# Antibody mutations against an archaeal ArsR family transcriptional regulator

Target sequence: MKVLQDEIYSILLKRKEVTLDKIKEELKKRVGNFSNDDLIKALMVLELLGTIRVYQSGKEGKLIELAE

Starting antibody Fv, numbered sequentially along each chain: VH: QVQLVQSGAEVKKPGASVKVSCKASGYDFEDANLHWVRQAPGQGLEWMGETNQVFDITTYNEKFKGKATMTRDTSTSTAYMELSSLRSEDTAVYYCTIQDVGRHLLYYWGQGTLVTVSS VL: DIVMTQTPLSLSVTPGQPASISCRSSQSLKDYGDIPLLEWYLQKPGQSPKLLIYKTSNRESGVPDRFSGSGSGTGFTLKISRVEAEDVGVYYCFQLTVFYATFGGGTKLEIK

Here is the predicted structure of the unmutated complex.
């Protein structure tokens, strides 16, 4: 859980904004396999803390951006 | 300007159901983290549950699992909370509230809906 | 789950005197930072609750500076340096995680 959160933050420091599909691909390269539940929980924690914003972007699906 | 407007007061008999609505305006409803909170007469605030609408995840306070069902209609920016098998203990004011995500927890509040359950 | 215990249950305060309200959590509220995600609300008679303090110690816009919040770990305090008549109501602390949320039991403030 904490490892996913740290890596999500690291990716967003470089990319500013990514789709949910893209961040899944990047995380798989960095930490290997993880469940979808663990990813969603990590994103929800970061959202709650105000580290990221997650929103629905029409047909592109969910977008994740660094809050700042 | 964000507004949460709830449906009007309801009087129900034990065993009935009630569905309270909460219409949001001035906010991107699809991105909302929406909560329901109840307050029995003369009592404190009690958290009932949350829907994270981006991830389509609803989390219930264990006390209200099986009693409350939280749903929504995104096309009308309206959230619903349904209570089944009403008992006199379910008499309360029910609030909807939306987080100002990343800044505040429970920030935008509806006006409350009084549900009275009496024989 | 986290239990929030709020004391005292009620306060009767002479105008101009200070008030202090405590909120204790059954578990530490340290999440992913040093600042706990704890809020204080005031519910005036006949009204919806309104935010006073967010992230433990930050006053919301329009809240008088006689209100202050502090705390960490399991212990949190709301202080009113000089109580005024408009401060009457019930005060609640609140915490939220991604899996559950909890209000304190409330503290009723009255003018003596």
């Amino acid at each position: 859980m904490k490892v996913l959160q740290d890596e999500i933050y690291s990716i967003l420091l470089k990319r500013k904004e990514v789709t949910l599909d893209k961040i899944k691909e990047e995380l798989k390269k960095r930490v290997g396999n993880f469940s979808n539940d663990d990813l969603i929980k990590a994103l929800m924690v970061l959202e709650l803390l105000g580290t990221i914003r997650v929103y629905q972007s029409g047909k592109e699906g969910k977008l994740i951006e660094l809050a700042e | 300007q964000v507004q949460l407007v709830q449906s009007g007061a309801e009087v129900k008999k034990p065993g009935a159901s009630v569905k309270v609505s909460c219409k949001a305006s001035g906010y991107d409803f699809e991105d909302a983290n929406l909560h329901w909170v109840r307050q029995a007469p003369g009592q404190g605030l009690e958290w009932m549950g949350e829907t994270n609408q981006v991830f389509d995840i609803t989390t219930y306070n264990e006390k209200f699992k099986g009693k409350a069902t939280m749903t929504r209609d995104t096309s009308t920016s309206t959230a619903y909370m349904e209570l089944s098998s009403l008992r006199s203990e379910d008499t309360a004011v029910y609030y909807c509230t939306i987080q100002d995500v990343g800044r505040h927890l429970l920030y935008y509040w509806g006006q409350g809906t009084l549900v009275t359950v009496s024989s | 789950d986290i239990v929030m215990t709020q004391t005292p249950l009620s306060l009767s305060v002479t105008p101009g005197q200070p008030a202090s309200i405590s909120c204790r959590s059954s578990q530490s509220l340290k999440d992913y930072g040093d600042i706990p995600l704890l809020e204080w609300y005031l519910q005036k008679p006949g009204q919806s609750p309104k935010l006073l303090i967010y992230k433990t110690s930050n006053r919301e816009s329009g809240v008088p500076d006689r209100f202050s919040g502090s705390g960490s770990g399991t212990g949190f305090t709301l202080k009113i340096s000089r109580v005024e008549a408009e401060d009457v109501g019930v005060y609640y602390c609140f915490q939220l995680t991604v899996f559950y949320a909890t209000f304190g039991g409330g503290t009723k403030l009255e003018i003596k």

All structures and binding outcomes here come from computation, not experiment.

## Heavy-chain Val101Arg, light-chain Asp31Ser and Thr97Asn

Is this mutant likely to be stickier toward the target than the starting antibody?

Prediction: Yes, likely stickier, so it becomes the baseline. In CDR-H3, Val101 packs against target Glu47, whereas the longer Arg101 hydrogen-bonds to the backbone of target Val54. Light-chain Lys55 gains a backbone bond to target Leu49, while heavy-chain Asn52 loses its bond to target Glu47. Neither light-chain mutation changes its own contacts, making arginine the plausible, though unproven, contributor.

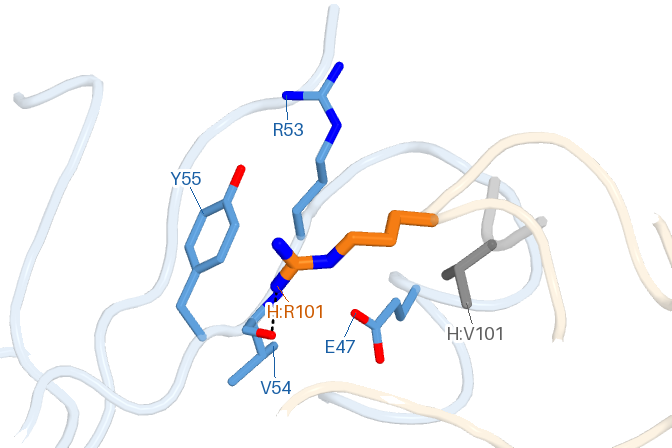
Heavy-chain Val101Arg, old side chain gray and new orange, with target Glu47, Arg53, Val54 and Tyr55 in blue. In every panel, a dashed line is a polar contact in that particular model; only those that persist from model to model count as bonds in the text.

## Heavy-chain Glu30Gly and Asp31Tyr

Predict the direction in which these mutations shift affinity.

Prediction: Downward; affinity likely drops. In CDR-H1, Tyr31 keeps aspartate's packing on target Tyr55 but not its hydrogen bond to the Gln56 backbone. Gly30 also gives up a faint Gln56 contact. A new bond from the heavy-chain Val54 backbone to target Lys62 apparently cannot compensate.

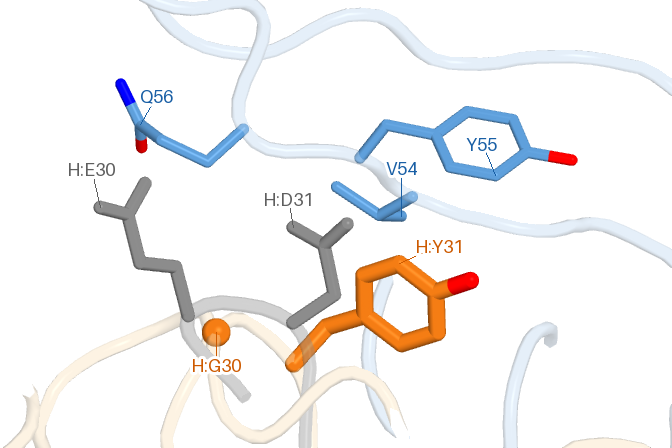
Heavy-chain Asp31Tyr and Glu30Gly with target Val54, Tyr55 and Gln56.

## Heavy-chain Gly102Glu and light-chain Lys55Arg

Is this mutant a weaker or stronger partner for the target?

Prediction: Much weaker, it appears. Gly102 grazes target Glu47 and Gly50, while glutamate finds no lasting partner. In CDR-L2, Arg55 loses lysine's hydrogen bond to the target Leu49 backbone, and light-chain Tyr32 leaves target Val45. Either mutation could be responsible.

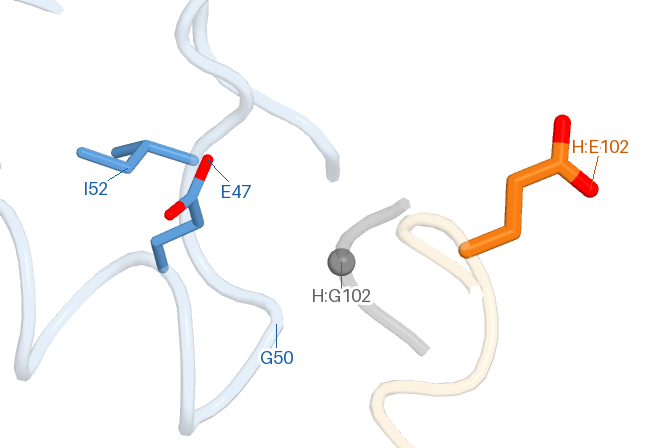
Heavy-chain Gly102Glu with target Glu47, Gly50 and Ile52.

## Heavy-chain Phe55Ile and Gly102Glu

Does this pair reduce binding?

Prediction: Yes, sharply, and the antibody cannot be placed reliably. Phe55 in CDR-H2 spans the target's helical Ile40, Leu43 and Met44 and strand residues Val54 and Lys62. Isoleucine may be too small for this largely hydrophobic patch, but Gly102Glu, present in the previous setback too, clouds the cause.

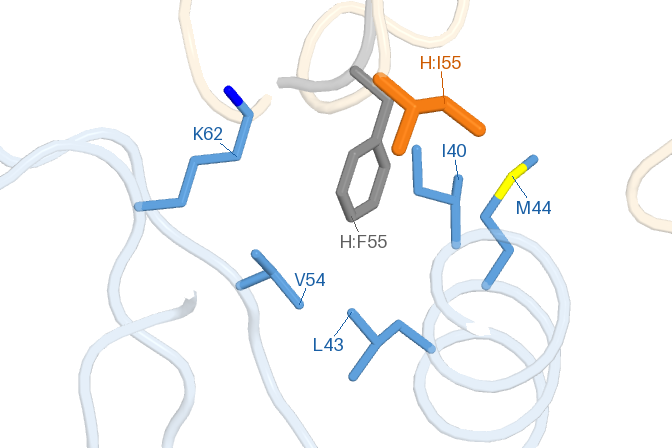
Heavy-chain Phe55Ile laid onto the baseline pose, with target Ile40, Leu43, Met44, Val54 and Lys62.

## Heavy-chain Gly102Asp and light-chain Leu96Ile

In what direction, if any, would these mutations move binding?

Prediction: Upward, and both join the baseline. Asp102 forms a salt bridge with target Arg53, which glycine cannot, and heavy-chain Asn33 and Asn52 both gain hydrogen bonds to target Glu47. Ile96 packs on target Leu48 as leucine does. Glutamate at 102 shows no such bridge, suggesting that length matters alongside charge.

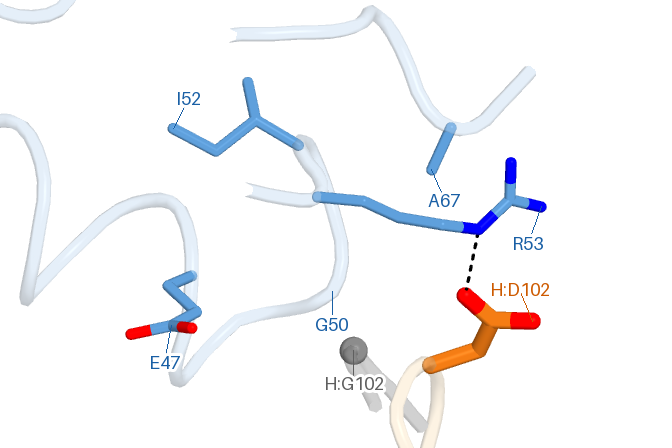
Heavy-chain Gly102Asp with target Glu47, Gly50, Ile52, Arg53 and Ala67.

## Heavy-chain Asn52Asp and light-chain Phe99Val

Determine whether this mutant retains, exceeds or falls short of the baseline's binding.

Prediction: It falls far short, with no trustworthy pose. Asn52 hydrogen-bonds to target Glu47, so aspartate would trade a donor for a repelling charge. Valine may also be too short to replace Phe99 against target Lys41.

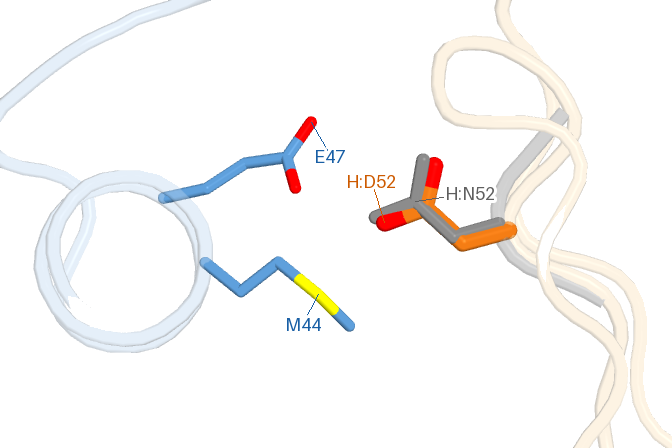
Heavy-chain Asn52Asp with target Met44 and Glu47.

## Heavy-chain Asp31Thr and Ile57Thr

Is this pair likely to make the antibody stickier?

Prediction: No, likely far less sticky. Thr31 only skims the target strand, losing aspartate's Tyr55 packing and Gln56 backbone bond. Polar Thr57 brushes target Met44 alone, whereas isoleucine also brushes Ile40. Heavy-chain Glu30, Asn33 and Val54 lose contacts too, suggesting a wider loosening.

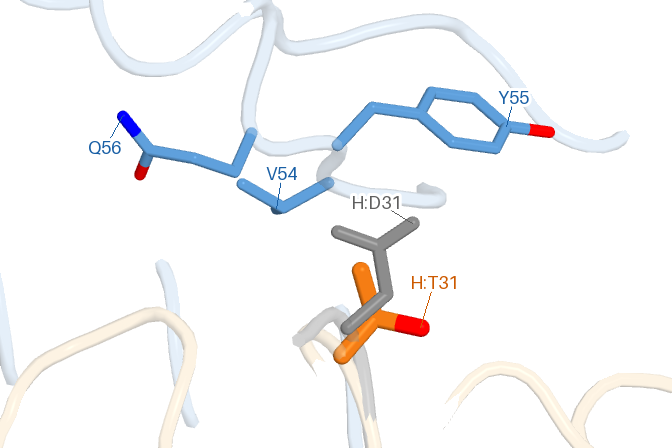
Heavy-chain Asp31Thr with target Val54, Tyr55 and Gln56.

## Heavy-chain Ile57Val and light-chain Phe99Tyr

Predict the direction in which these mutations shift affinity.

Prediction: Upward; affinity likely rises, and the baseline takes both. Val57 settles against target Met44, which isoleucine only grazes. A compact nonpolar side chain may suit methionine better than similarly sized threonine does. Tyr99 preserves the aromatic packing on target Lys41.

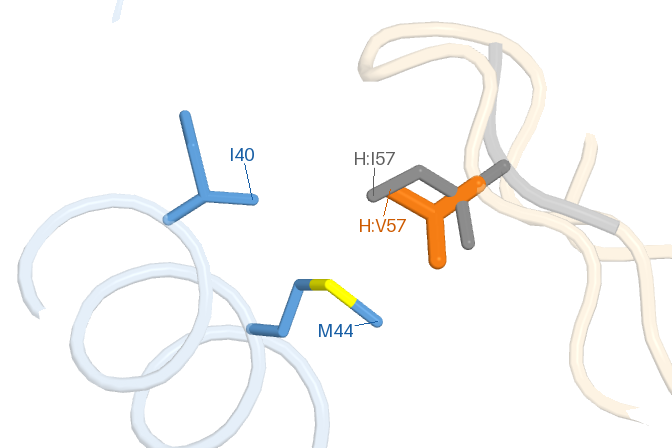
Heavy-chain Ile57Val with target Ile40 and Met44.

## Heavy-chain Phe55Val and light-chain Ser31Asn

Is this mutant a weaker or stronger partner?

Prediction: Far weaker, it appears, and its placement is uncertain. Ser31 has no steady target contact to lose, so suspicion falls on Phe55. As with isoleucine, a smaller branched side chain probably cannot span target helix and strand.

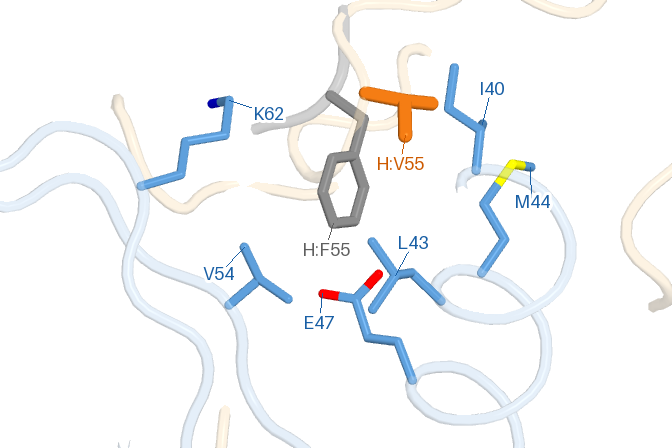
Heavy-chain Phe55Val with target Ile40, Leu43, Met44, Glu47, Val54 and Lys62.

## Heavy-chain Asp31Glu and light-chain Leu37Ile

Do these mutations reduce binding?

Prediction: Yes, greatly. Glu31 keeps the charge and the packing on target Tyr55 but misses the Gln56 backbone, perhaps through extra length. In CDR-L1, Ile37 holds target Leu49 but releases Leu48. Heavy-chain Asn33 also loses its bond to target Glu47.

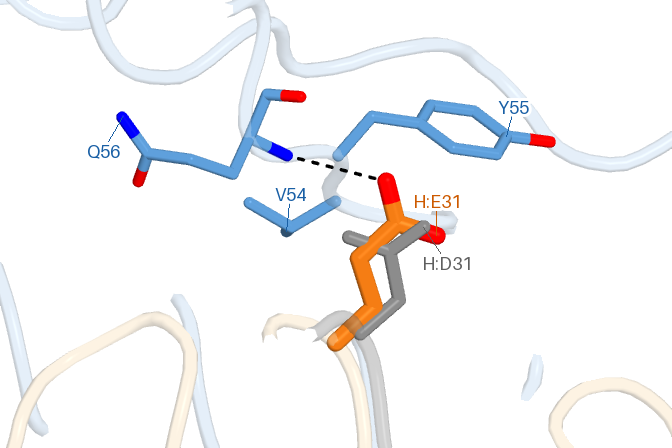
Heavy-chain Asp31Glu with target Val54, Tyr55 and Gln56.

## Light-chain Tyr32Ser and Ile96Val

In what direction, if any, would this pair move binding?

Prediction: Downward. Tyr32 packs on target Val45 and Leu49, and Ile96 on target Leu48. Neither smaller replacement keeps a steady contact, probably leaving this hydrophobic helix face less well covered.

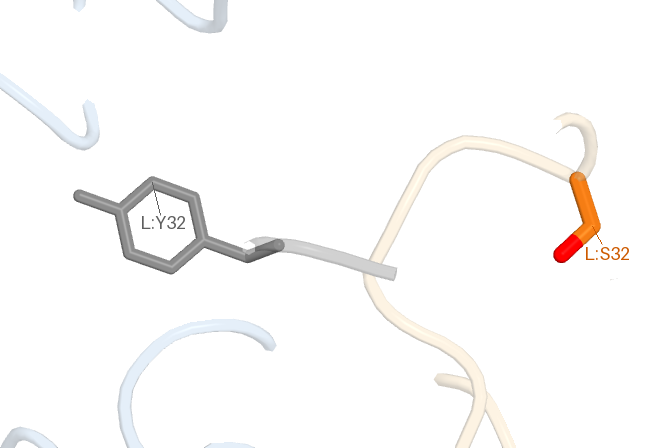
Light-chain Tyr32Ser, with the baseline laid onto the new pose and no target residue near enough to draw.

## Heavy-chain Glu30Thr and Arg101Ile

Determine whether this mutant retains, exceeds or falls short of the baseline's binding.

Prediction: It falls far short. In the baseline, Glu30 lightly touches target Gln56, and Arg101 skims target Arg53, Val54 and Tyr55. Both shorter replacements lose touch, and heavy-chain Asp31 and Asn33 lose their hydrogen bonds. These long side chains may help position their neighbors.

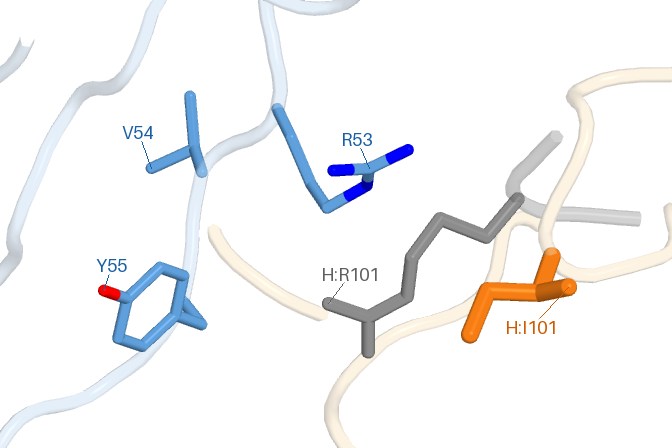
Heavy-chain Arg101Ile with target Arg53, Val54 and Tyr55.

## Heavy-chain Asn33Tyr and light-chain Ile96Leu

Is this pair likely to make the antibody stickier?

Prediction: No, likely much less sticky. Tyr33 still hydrogen-bonds to target Glu47, but its bulk may displace nearby residues: heavy-chain Asp31 and Asn52 lose their bonds, and heavy-chain Arg101 nears the like-charged target Arg53. The restored Leu96 only grazes target Leu48.

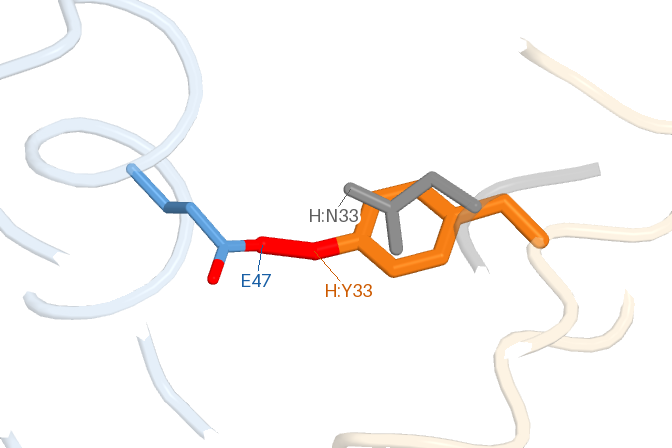
Heavy-chain Asn33Tyr with target Glu47.

## Heavy-chain Asp31Leu and Val54Tyr

Predict the direction in which these mutations shift affinity.

Prediction: Steeply downward; affinity likely drops. Leucine's side chain cannot hydrogen-bond to target Gln56, and it also leaves Tyr55. Tyr54 gains packing on target Glu47 and a backbone bond to Lys62, but gives up valine's packing on Tyr55 and Lys62. Heavy-chain Phe55 loses target Lys62 too, possibly through crowding.

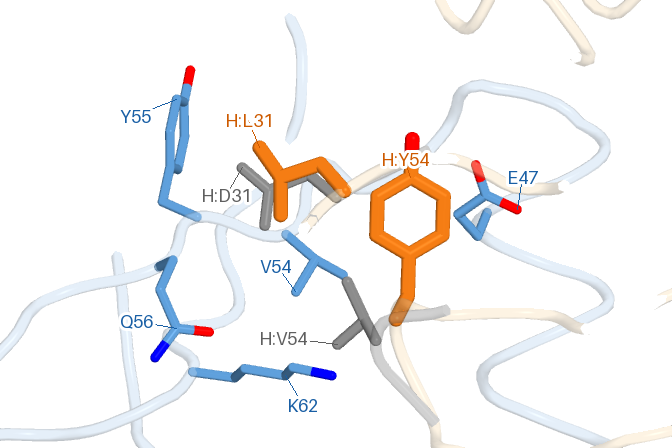
Heavy-chain Val54Tyr and Asp31Leu with target Glu47, Val54, Tyr55, Gln56 and Lys62.

## Light-chain Tyr32Trp and Gly33Asn

Is this mutant a weaker or stronger partner?

Prediction: Stronger, it appears, and both mutations stay. Tyr32 covers target Val45 and Leu49. The larger Trp32 packs on Leu46 and Leu49 and reaches the target's N-terminal helix, packing on Gln5 and Tyr9 and hydrogen-bonding to Asp6. Asn33 and Ser31 also gain packing on target Leu49. This broader coverage plausibly outweighs light-chain Tyr99 leaving target Lys41.

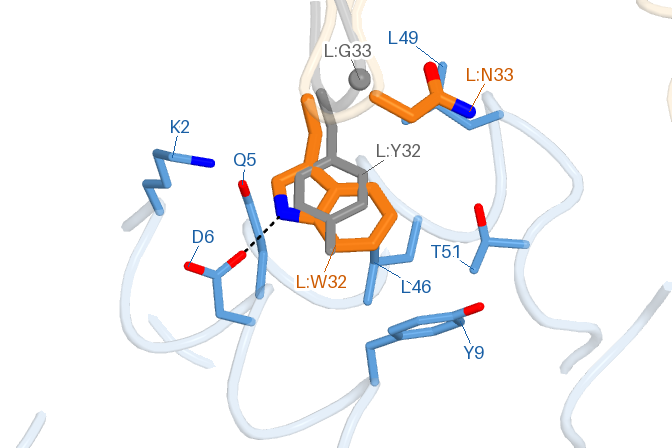
Light-chain Tyr32Trp and Gly33Asn with target Gln5, Asp6, Tyr9, Leu46 and Leu49.

## What the target wants

The best design has a confidently modelled interface and is predicted to bind far better than the start. It carries heavy-chain Ile57Val, Val101Arg and Gly102Asp, and light-chain Asp31Ser, Tyr32Trp, Gly33Asn, Leu96Ile, Thr97Asn and Phe99Tyr.

Final sequence: VH: QVQLVQSGAEVKKPGASVKVSCKASGYDFEDANLHWVRQAPGQGLEWMGETNQVFDVTTYNEKFKGKATMTRDTSTSTAYMELSSLRSEDTAVYYCTIQDRDRHLLYYWGQGTLVTVSS VL: DIVMTQTPLSLSVTPGQPASISCRSSQSLKSWNDIPLLEWYLQKPGQSPKLLIYKTSNRESGVPDRFSGSGSGTGFTLKISRVEAEDVGVYYCFQINVYYATFGGGTKLEIK

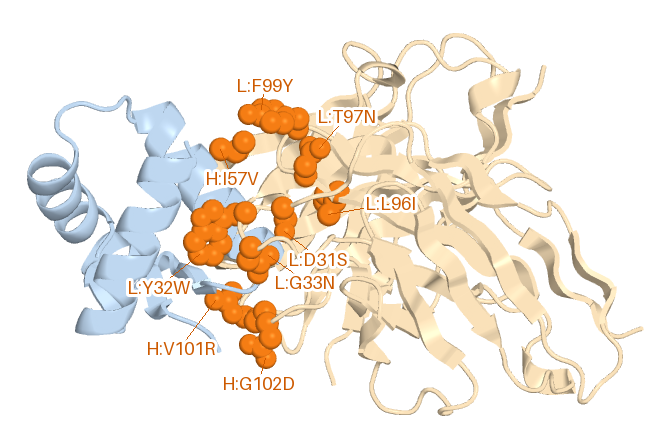
The final complex, target pale blue and antibody pale orange, with mutated side chains as orange spheres.

Because mutations come in groups, individual roles remain inferences. The predictions favor hydrophobic coverage of the target helix running from Ile40 to Leu49, using Phe55 flanked by compact Val54 and Val57 on the heavy chain, and Trp32, Leu37, Ile96 and Val98 on the light chain.

They also favor closely fitted polar partners: heavy-chain Asn33 and Asn52 for target Glu47, heavy-chain Asp31 and Arg101 and light-chain Lys55 for the target backbone, and heavy-chain Asp102 for target Arg53.

They argue against shrinking heavy-chain Phe55 or the light-chain aromatic at 32. On the heavy chain, they also disfavor replacing Asp31, adding bulk at 33 or 54, placing an acid at 52, and using glutamate at 102.